The target is a CheW-like domain-containing protein from Shewanella.

Target sequence: MIKSMLTKVINLEPRYLGLISVDMDLDAERIIIMDRISGSILNNTLRPQSGISKTIVSKNYTTLNNIIVGIVDDNMTYNCKFIDGIQAELVDANTVDISQ

Starting nanobody (each chain is numbered sequentially): QVQLQESGGGLVQAGGSLRLSCAASGGRFNFQEMGWFRQAPGKEREFVAASRKNPRNLYYADSVRGRFTISRDNAKNTVYLEMNSLKPEDTAVYYCAARRLISLGLPDEDKYSFWGQGTQVTVSS

Predicted complex (target, then binder):
């Protein structure tokens, strides 16, 4: 009984997404995530308190190396850093933990 | 629970070659980064090489660059280390390590969450 009701509430079909989890440098104040082909900004947010940024993206990024990840230091102590060719992790939208 | 298992260690003469393998089991993660650290007796553990999912994202310690080659089979969740032109200084326990998080800095052992038990590599004169 309870399992059947939970199954209906939870959605019987998995929904796959991409996850980008970044352990930001201690001095990093902002994370920027971009599609390297289109230039689209996928995330542009301040450092979370945990220091671990989590970004949900299309599952298409889980088989492509098309993500640029960048960190920016708003106090201007350090230059920004960017890395290229990042692939997202495939995750199940029903179970993924995106807390920050 | 995810386990990393190294294999391929052993005894080899200086100038020889070995190939290490590390397979991940017990989970369904594709790790963002897999790599190798080593620890010689009486020394701190040190970074050797790492590979991200993109096969063009490879990193080597200066002491092994040009002699060691890291590669990765994402479908098998396995990372390999081909060690050529081995020297007695390469004698160490070699540890496989992996992480789900992306870092923009140099590999730091404190940032790896998954570790193998290690495999001994001994290079004799």
């Amino acid at each position: 009984m309870i399992k059947s009701m939970l199954t209906k509430v939870i959605n019987l079909e998995p929904r796959y997404l991409g996850l980008i989890s970044v352990d930001m440098d201690l001095d990093a104040e902002r994370i920027i995530i971009m599609d390297r082909i289109s230039g689209s900004i996928l995330n542009n947010t301040l450092r979370p308190q945990s220091g671990i940024s989590k970004t949900i993206v299309s599952k298409n990024y889980t088989t492509l190396n098309n993500i640029i990840v960048g960190i920016v230091d708003d106090n201007m102590t350090y230059n920004c850093k960017f890395i290229d060719g990042i692939q997202a992790e495939l995750v199940d939208a029903n179970t993924v933990d995106i807390s920050q | 629970q995810v386990q990393l298992q190294e294999s391929g260690g052993g005894l080899v003469q200086a100038g020889g070659s070995l190939r290490l393998s590390c397979a991940a089991s017990g989970g369904r993660f594709n790790f963002q980064e897999m790599g190798w650290f080593r620890q010689a007796p009486g020394k701190e553990r040190e970074f050797v090489a790492a590979s991200r999912k993109n096969p063009r994202n490879l990193y080597y310690a200066d002491s092994v660059r040009g002699r060691f080659t890291i590669s990765r089979d994402n479908a098998k969740n396995t990372v390999y280390l081909e060690m050529n032109s081995l020297k007695p200084e390469d004698t160490a326990v070699y540890y496989c390590a992996a992480r789900r998080l992306i870092s923009l800095g140099l590999p730091d052992e404190d940032k790896y969450s998954f570790w193998g038990q290690g495999t001994q590599v001994t290079v004799s004169s």

Nothing was tested at the bench, so all structures and effects on binding are model predictions.

## Candidate 1: E33A

E33A, in the nanobody's CDR1, ranked better than the starting design and became the reference for building and judging the next candidate. Neither side chain touched the target consistently, so the benefit was probably indirect. Binder R52 gained contact with target I86, binder N57 hydrogen-bonded to the backbone of target D84, and packing on target S21 passed from binder L101 to I102.

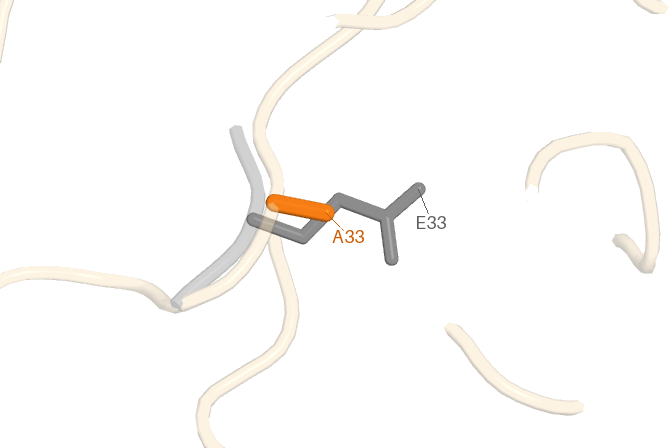
E33A, with the old side chain gray and the new one orange; target residues, blue in close-ups, are too distant to appear here. Each close-up shows one of several predicted models, with close polar atoms joined by dashes; the text follows the consensus of the predictions, so the two can differ.

## Candidate 2: R52Q, K53H, L104I

Combining R52Q and K53H in CDR2 with L104I in CDR3 ranked worse than the reference. Isoleucine kept leucine's contacts with target I71, K81 and I83 and added V69. However, the shorter CDR2 side chains gave up packing against target I86 and Q87, and binder N57 lost its hydrogen bond. Those losses may have outweighed any gain.

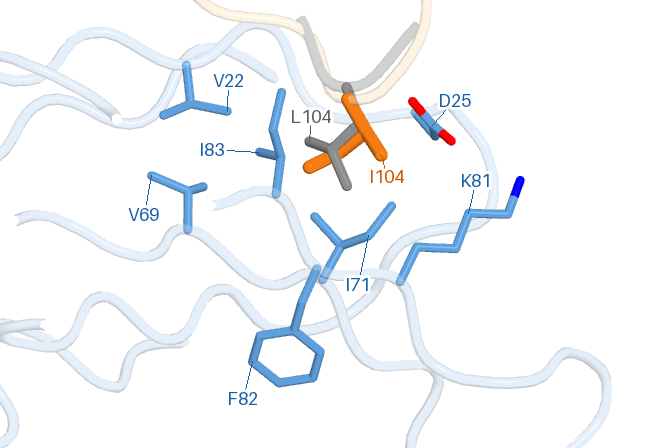
L104I among target V69, I71, K81 and I83.

## Candidate 3: F29Y, K53Y, N54Q, S103H

Together, F29Y, K53Y, N54Q and S103H were predicted to be severely damaging. No reliable pose emerged, leaving the new contacts unknown. Binder F29 and S103 had only grazed the target, whereas K53 had rested against target Q87 and N54 had engaged target N65 and the G85 backbone. Disruption of CDR2 is therefore one plausible cause.

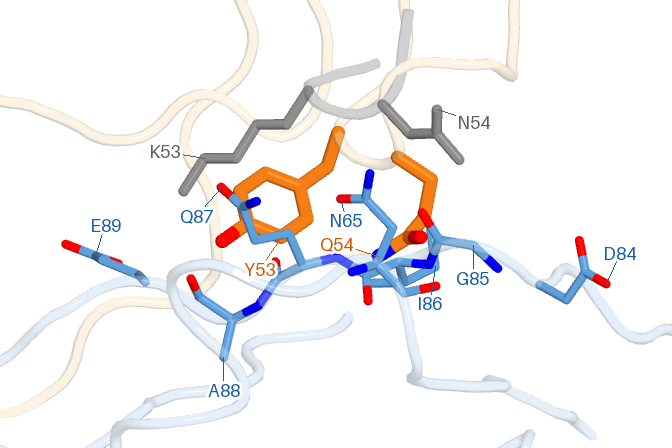
N54Q and K53Y laid onto the reference pose, near target N65, G85 and Q87.

## Candidate 4: N54T, R100F, I102D, L104F

The set N54T, R100F, I102D and L104F ranked far worse and could not be placed on the target with confidence. Phenylalanine cannot reproduce the salt bridge from binder R100 to target E89. Aspartate would also put a charge where binder I102 had nestled against hydrophobic target I20, V22 and I86. Both look costly, although neither was isolated.

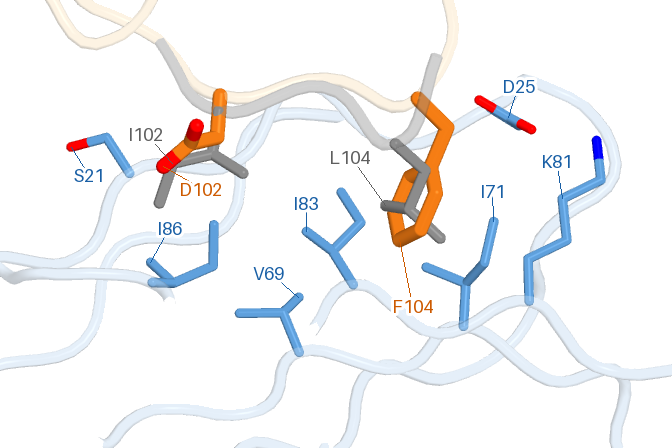
L104F and I102D with target S21, I71, I83 and I86.

## Candidate 5: R28N

R28N was predicted to be tolerated, ranking about level with the reference, and was not kept. This CDR1 position made no lasting target contact as arginine or asparagine, suggesting that its charge mattered little.

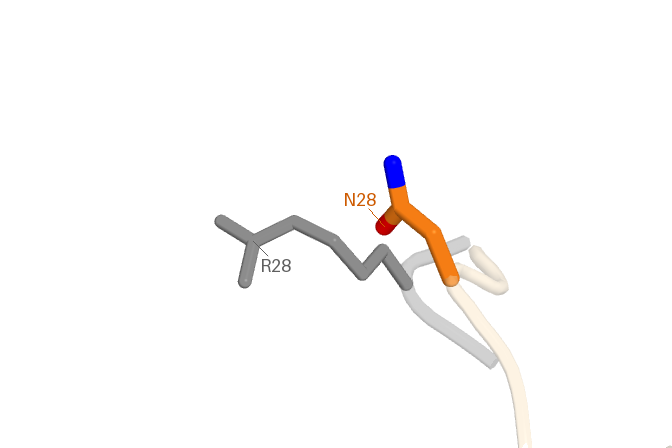
R28N, with no target residue near enough to draw.

## Candidate 6: L101E

On its own, L101E in CDR3 ranked worse. Leucine had lain against target D23 and I52, while glutamate packed against S21 instead. Binder R52 also lost target I86, and binder I102 stopped packing on target S21. A carboxylate probably sits poorly between an acidic residue and a hydrophobic one.

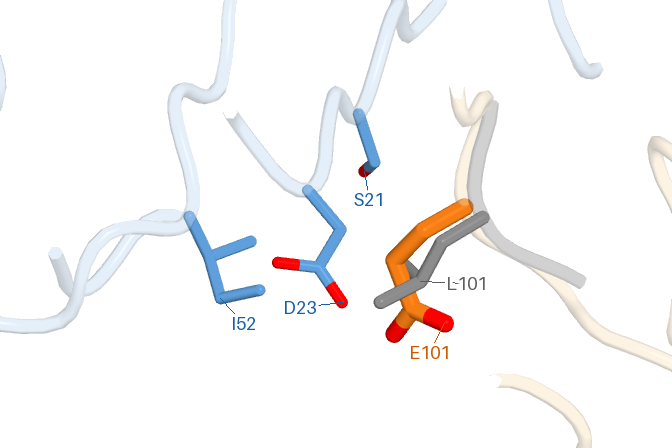
L101E beside target S21, D23 and I52.

## Candidate 7: F29Y, N54R, S103G, L104V

With F29Y, N54R, S103G and L104V, the nanobody ranked far worse. Binder R54 formed a salt bridge with target D84 but lacked asparagine's hydrogen bond to the G85 backbone, and binder R52 lost target I86. Valine kept leucine's partners, though it may have filled the space less well, and glycine may have loosened CDR3. The new salt bridge did not rescue the combination.

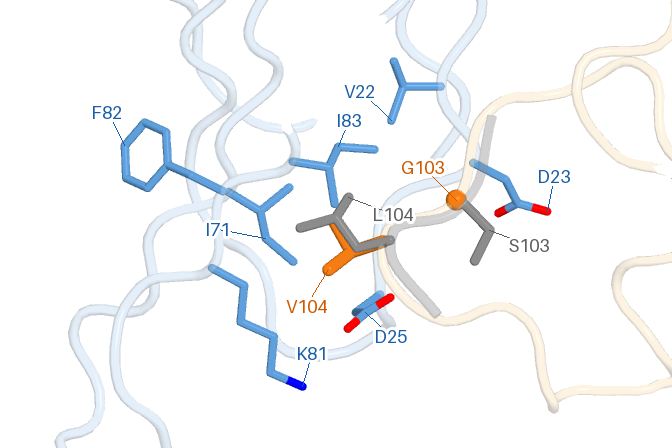
L104V and S103G near target D23, I71, K81 and I83.

## Candidate 8: N57R, I102L, K111E

N57R, I102L and K111E were jointly predicted to be highly damaging. The pose moved, and binder R57 traded a backbone hydrogen bond to target D84 for a salt bridge. Binder L102 lost the backbone pairing with target S21, the charge reversal at 111 removed a salt bridge to target D23, and binder Q32 and K53 let go of target Q87. The damage was too widespread to assign to one substitution.

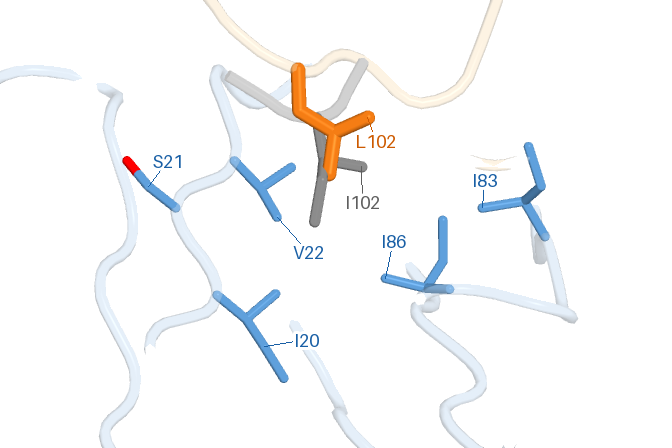
I102L with target I20, S21, V22 and I86.

## Candidate 9: L101I, L104F, P107Y, E109P

The CDR3 substitutions L101I, L104F, P107Y and E109P were predicted to be advantageous, and all joined E33A in the reference. Binder I101 added target S21 to its contacts. F104 kept target I71, K81 and I83 while reaching V69, G70 and F82, as might be expected of a broad ring on a largely hydrophobic patch.

Salt bridges also appeared from binder R99 to target D23 and from binder K111 to target D25, while binder R52 moved from target I86 to I83. Improved packing is a reasonable explanation, but Y107 and P109, which made no steady contact, could have helped by shaping the loop.

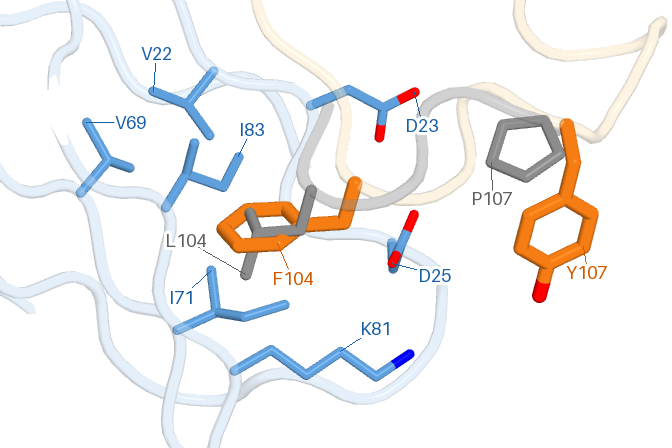
L104F and P107Y, shown with target V69, I71, K81 and I83.

## Candidate 10: R52K

R52K alone ranked far worse than the new reference. Lysine kept the charge but only brushed target I83. Binder Q32 lost its hydrogen bond to target Q87, and binder N54 lost its hold on target N65 and G85. Arginine's flat guanidinium group may organize the neighboring loops in a way that charge alone cannot.

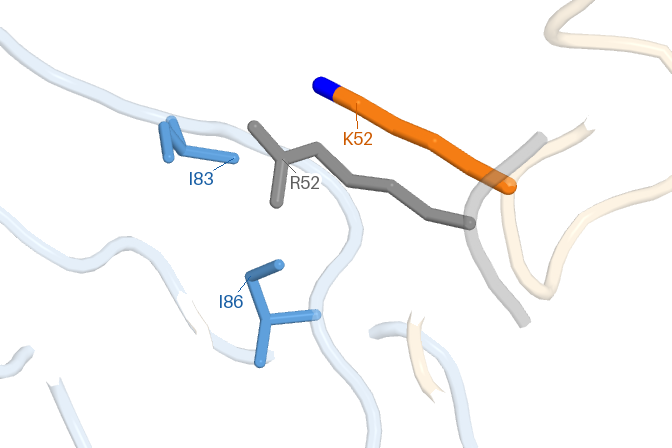
R52K next to target I83 and I86.

## Candidate 11: R28N

Applied to the updated reference, R28N ranked about the same and was not carried forward. Once again, neither residue engaged the target steadily, consistent with a position outside the interface.

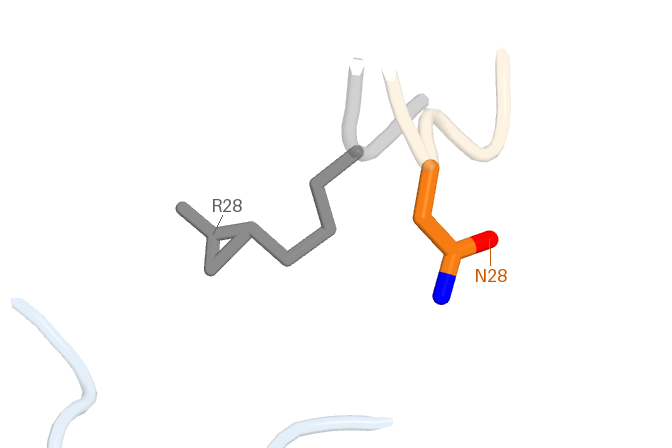
R28N, too far from the target for any of its residues to be shown.

## Candidate 12: Q32G, N54S, N57D

A candidate carrying Q32G, N54S and N57D ranked far worse. The original amide side chains had hydrogen-bonded to the target backbone at Q87, G85 and D84, respectively, and all those bonds disappeared. Glycine has no side chain, serine probably fell short, and aspartate lacks asparagine's hydrogen-bond donor and may have been repelled by target D84.

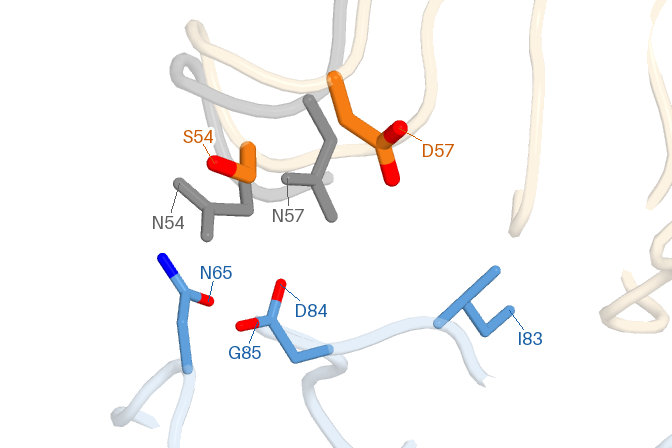
N54S and N57D beside target N65, D84 and G85.

## Candidate 13: Q32Y, R52G, I102L, S103T

The combination of Q32Y, R52G, I102L and S103T was predicted to be very damaging. Binder L102 preserved the backbone pairing with target S21 and D23, and T103 remained peripheral. The likelier trouble lay in CDR1 and CDR2, where positions 32, 52 and 57 lost their respective interactions with target Q87, I83 and D84.

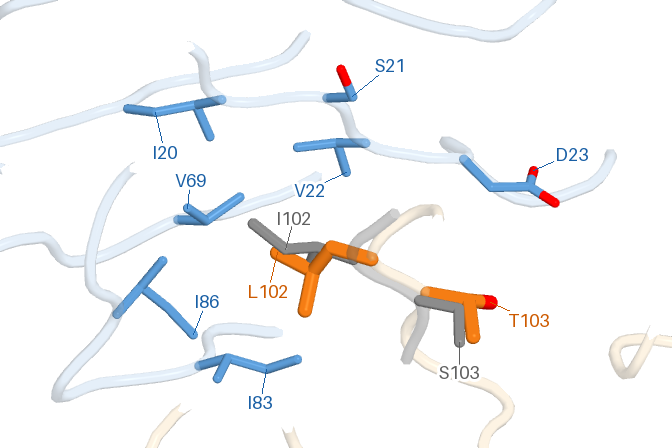
I102L and S103T with target S21, V22, D23 and I86.

## Candidate 14: R52K, Y59G, I102T, F104W

Introducing R52K, Y59G, I102T and F104W gave a candidate that ranked far worse, with no trustworthy pose to inspect. R52K had already been very costly alone. Threonine may have been too polar for target V22 and I86, or tryptophan too bulky for the patch around target I71, but this result cannot establish either.

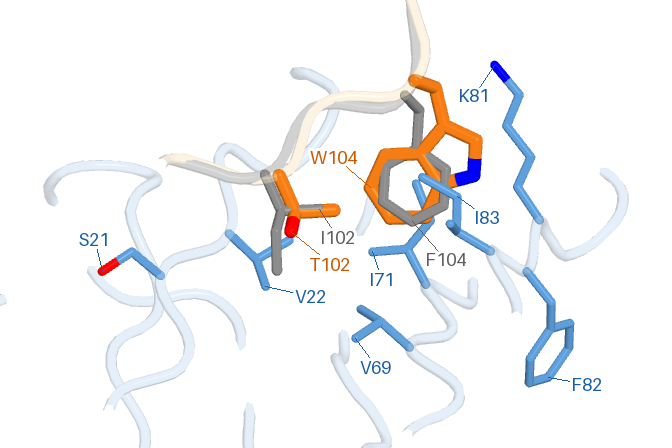
F104W and I102T near target V22, V69, I71 and F82.

## Candidate 15: R52S, Y59V, I102V, F104Y

R52S, Y59V, I102V and F104Y ranked far worse as a group. The pose shifted, although binder V102 retained isoleucine's contacts. Y104 hydrogen-bonded to the backbone of target V69 but no longer packed against V69, G70 or F82, perhaps because accommodating the hydroxyl displaced the ring. Binder S52 lost target I83, and binder N54 and R99 lost their bonds to target G85 and D23.

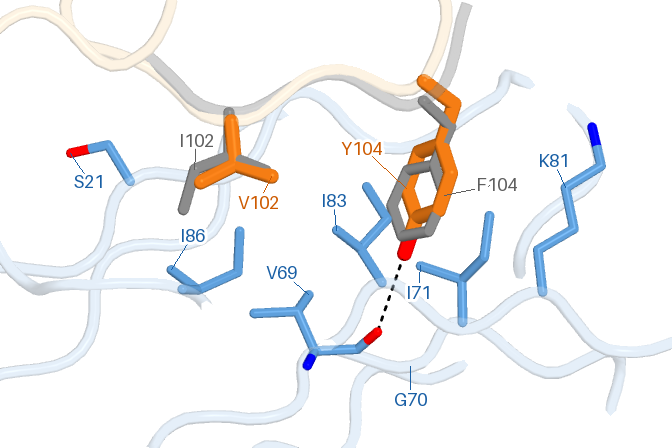
F104Y and I102V among target V69, G70, I71 and I86.

## Candidate 16: I101K

I101K was predicted to be damaging. Lysine still lay against target S21 and I52 but lost contact with D23 rather than pairing with it, and binder K111 lost its salt bridge to target D25. Since glutamate had also ranked worse here, position 101 appears to prefer a hydrophobic side chain to either charge.

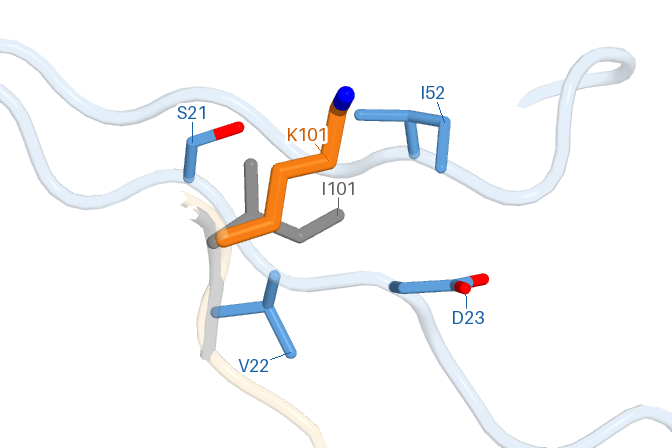
I101K alongside target S21, D23 and I52.

## Candidate 17: N54Q, I102L, S103W, F104G

The nanobody with N54Q, I102L, S103W and F104G ranked far worse, and its placement was too uncertain to read contacts from. Removing the ring that had covered target V69 to I71 and K81 to I83 is an obvious suspect, though the other substitutions may have contributed.

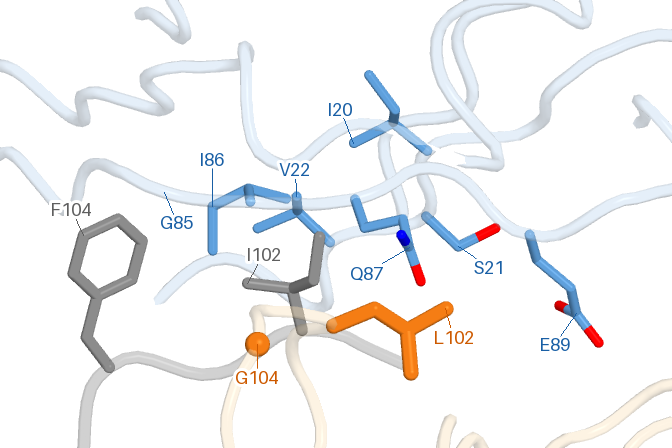
I102L and F104G, shown with target I20, S21, V22 and I86.

## Candidate 18: N30S, G105D, S113D

N30S in CDR1, with G105D and S113D in CDR3, ranked better, and all were carried into the reference. None of these positions held a target contact before or after. Binder F104 did extend its packing to target V22, possibly because replacing the adjacent glycine restrained the loop, but the contacts explain little beyond that.

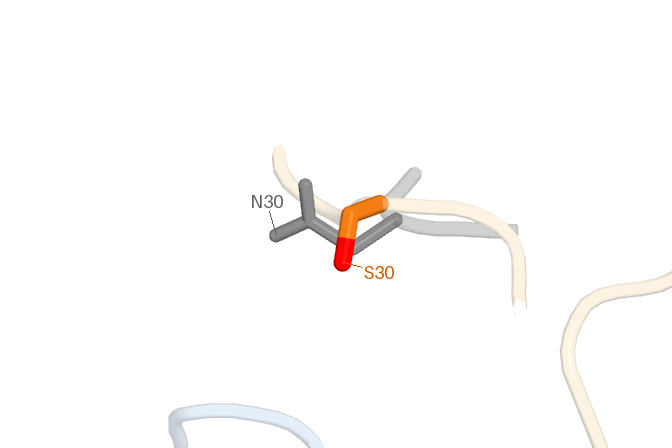
N30S, with no target residue within drawing distance.

## Candidate 19: R52Y

R52Y ranked worse and was dropped. Tyrosine kept the contact with target I83 and added I86, but binder F104 lost target V22. As with lysine, replacing this arginine seemed to unsettle contacts elsewhere, and extra local packing did not compensate.

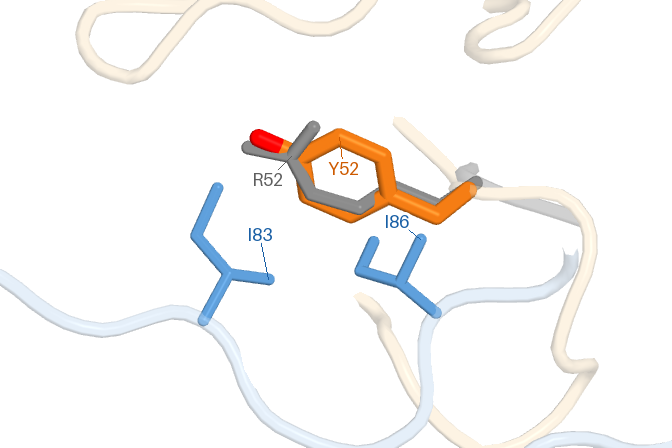
R52Y against target I83 and I86.

## The final design

Candidate 18 was the best overall and ranked far better than the start, with a confidently predicted interface. It carried N30S, E33A, L101I, L104F, G105D, P107Y, E109P and S113D.

Final sequence: QVQLQESGGGLVQAGGSLRLSCAASGGRFSFQAMGWFRQAPGKEREFVAASRKNPRNLYYADSVRGRFTISRDNAKNTVYLEMNSLKPEDTAVYYCAARRIISFDLYDPDKYDFWGQGTQVTVSS

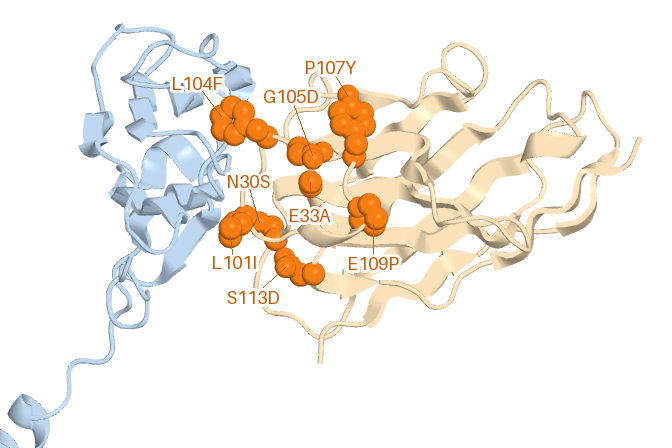
The final complex, with the target pale blue, the binder pale orange and side chains that differ from the start as orange spheres.

Against this target, the predictions favored a hydrophobic stretch of CDR3. Binder position 101 suited an aliphatic residue beside target I52. I102 paired its backbone with target S21 and D23 while packing against V22 and I86, and phenylalanine at 104 gave the broadest coverage of the patch around target I71 and I83. Basic residues flanked this stretch, with binder R99 and K111 pairing with target D23, and binder R100 with target E89.

In the other loops, the predictions favored keeping R52 against target I83, K53 against target Q87, and the amides Q32, N54 and N57 bonded to the target backbone. They argued most directly against a charge at 101 or replacing R52, even with lysine. Combined substitutions also cautioned against polar residues at 102, small ones at 104, and trading backbone hydrogen bonds for a salt bridge to target D84.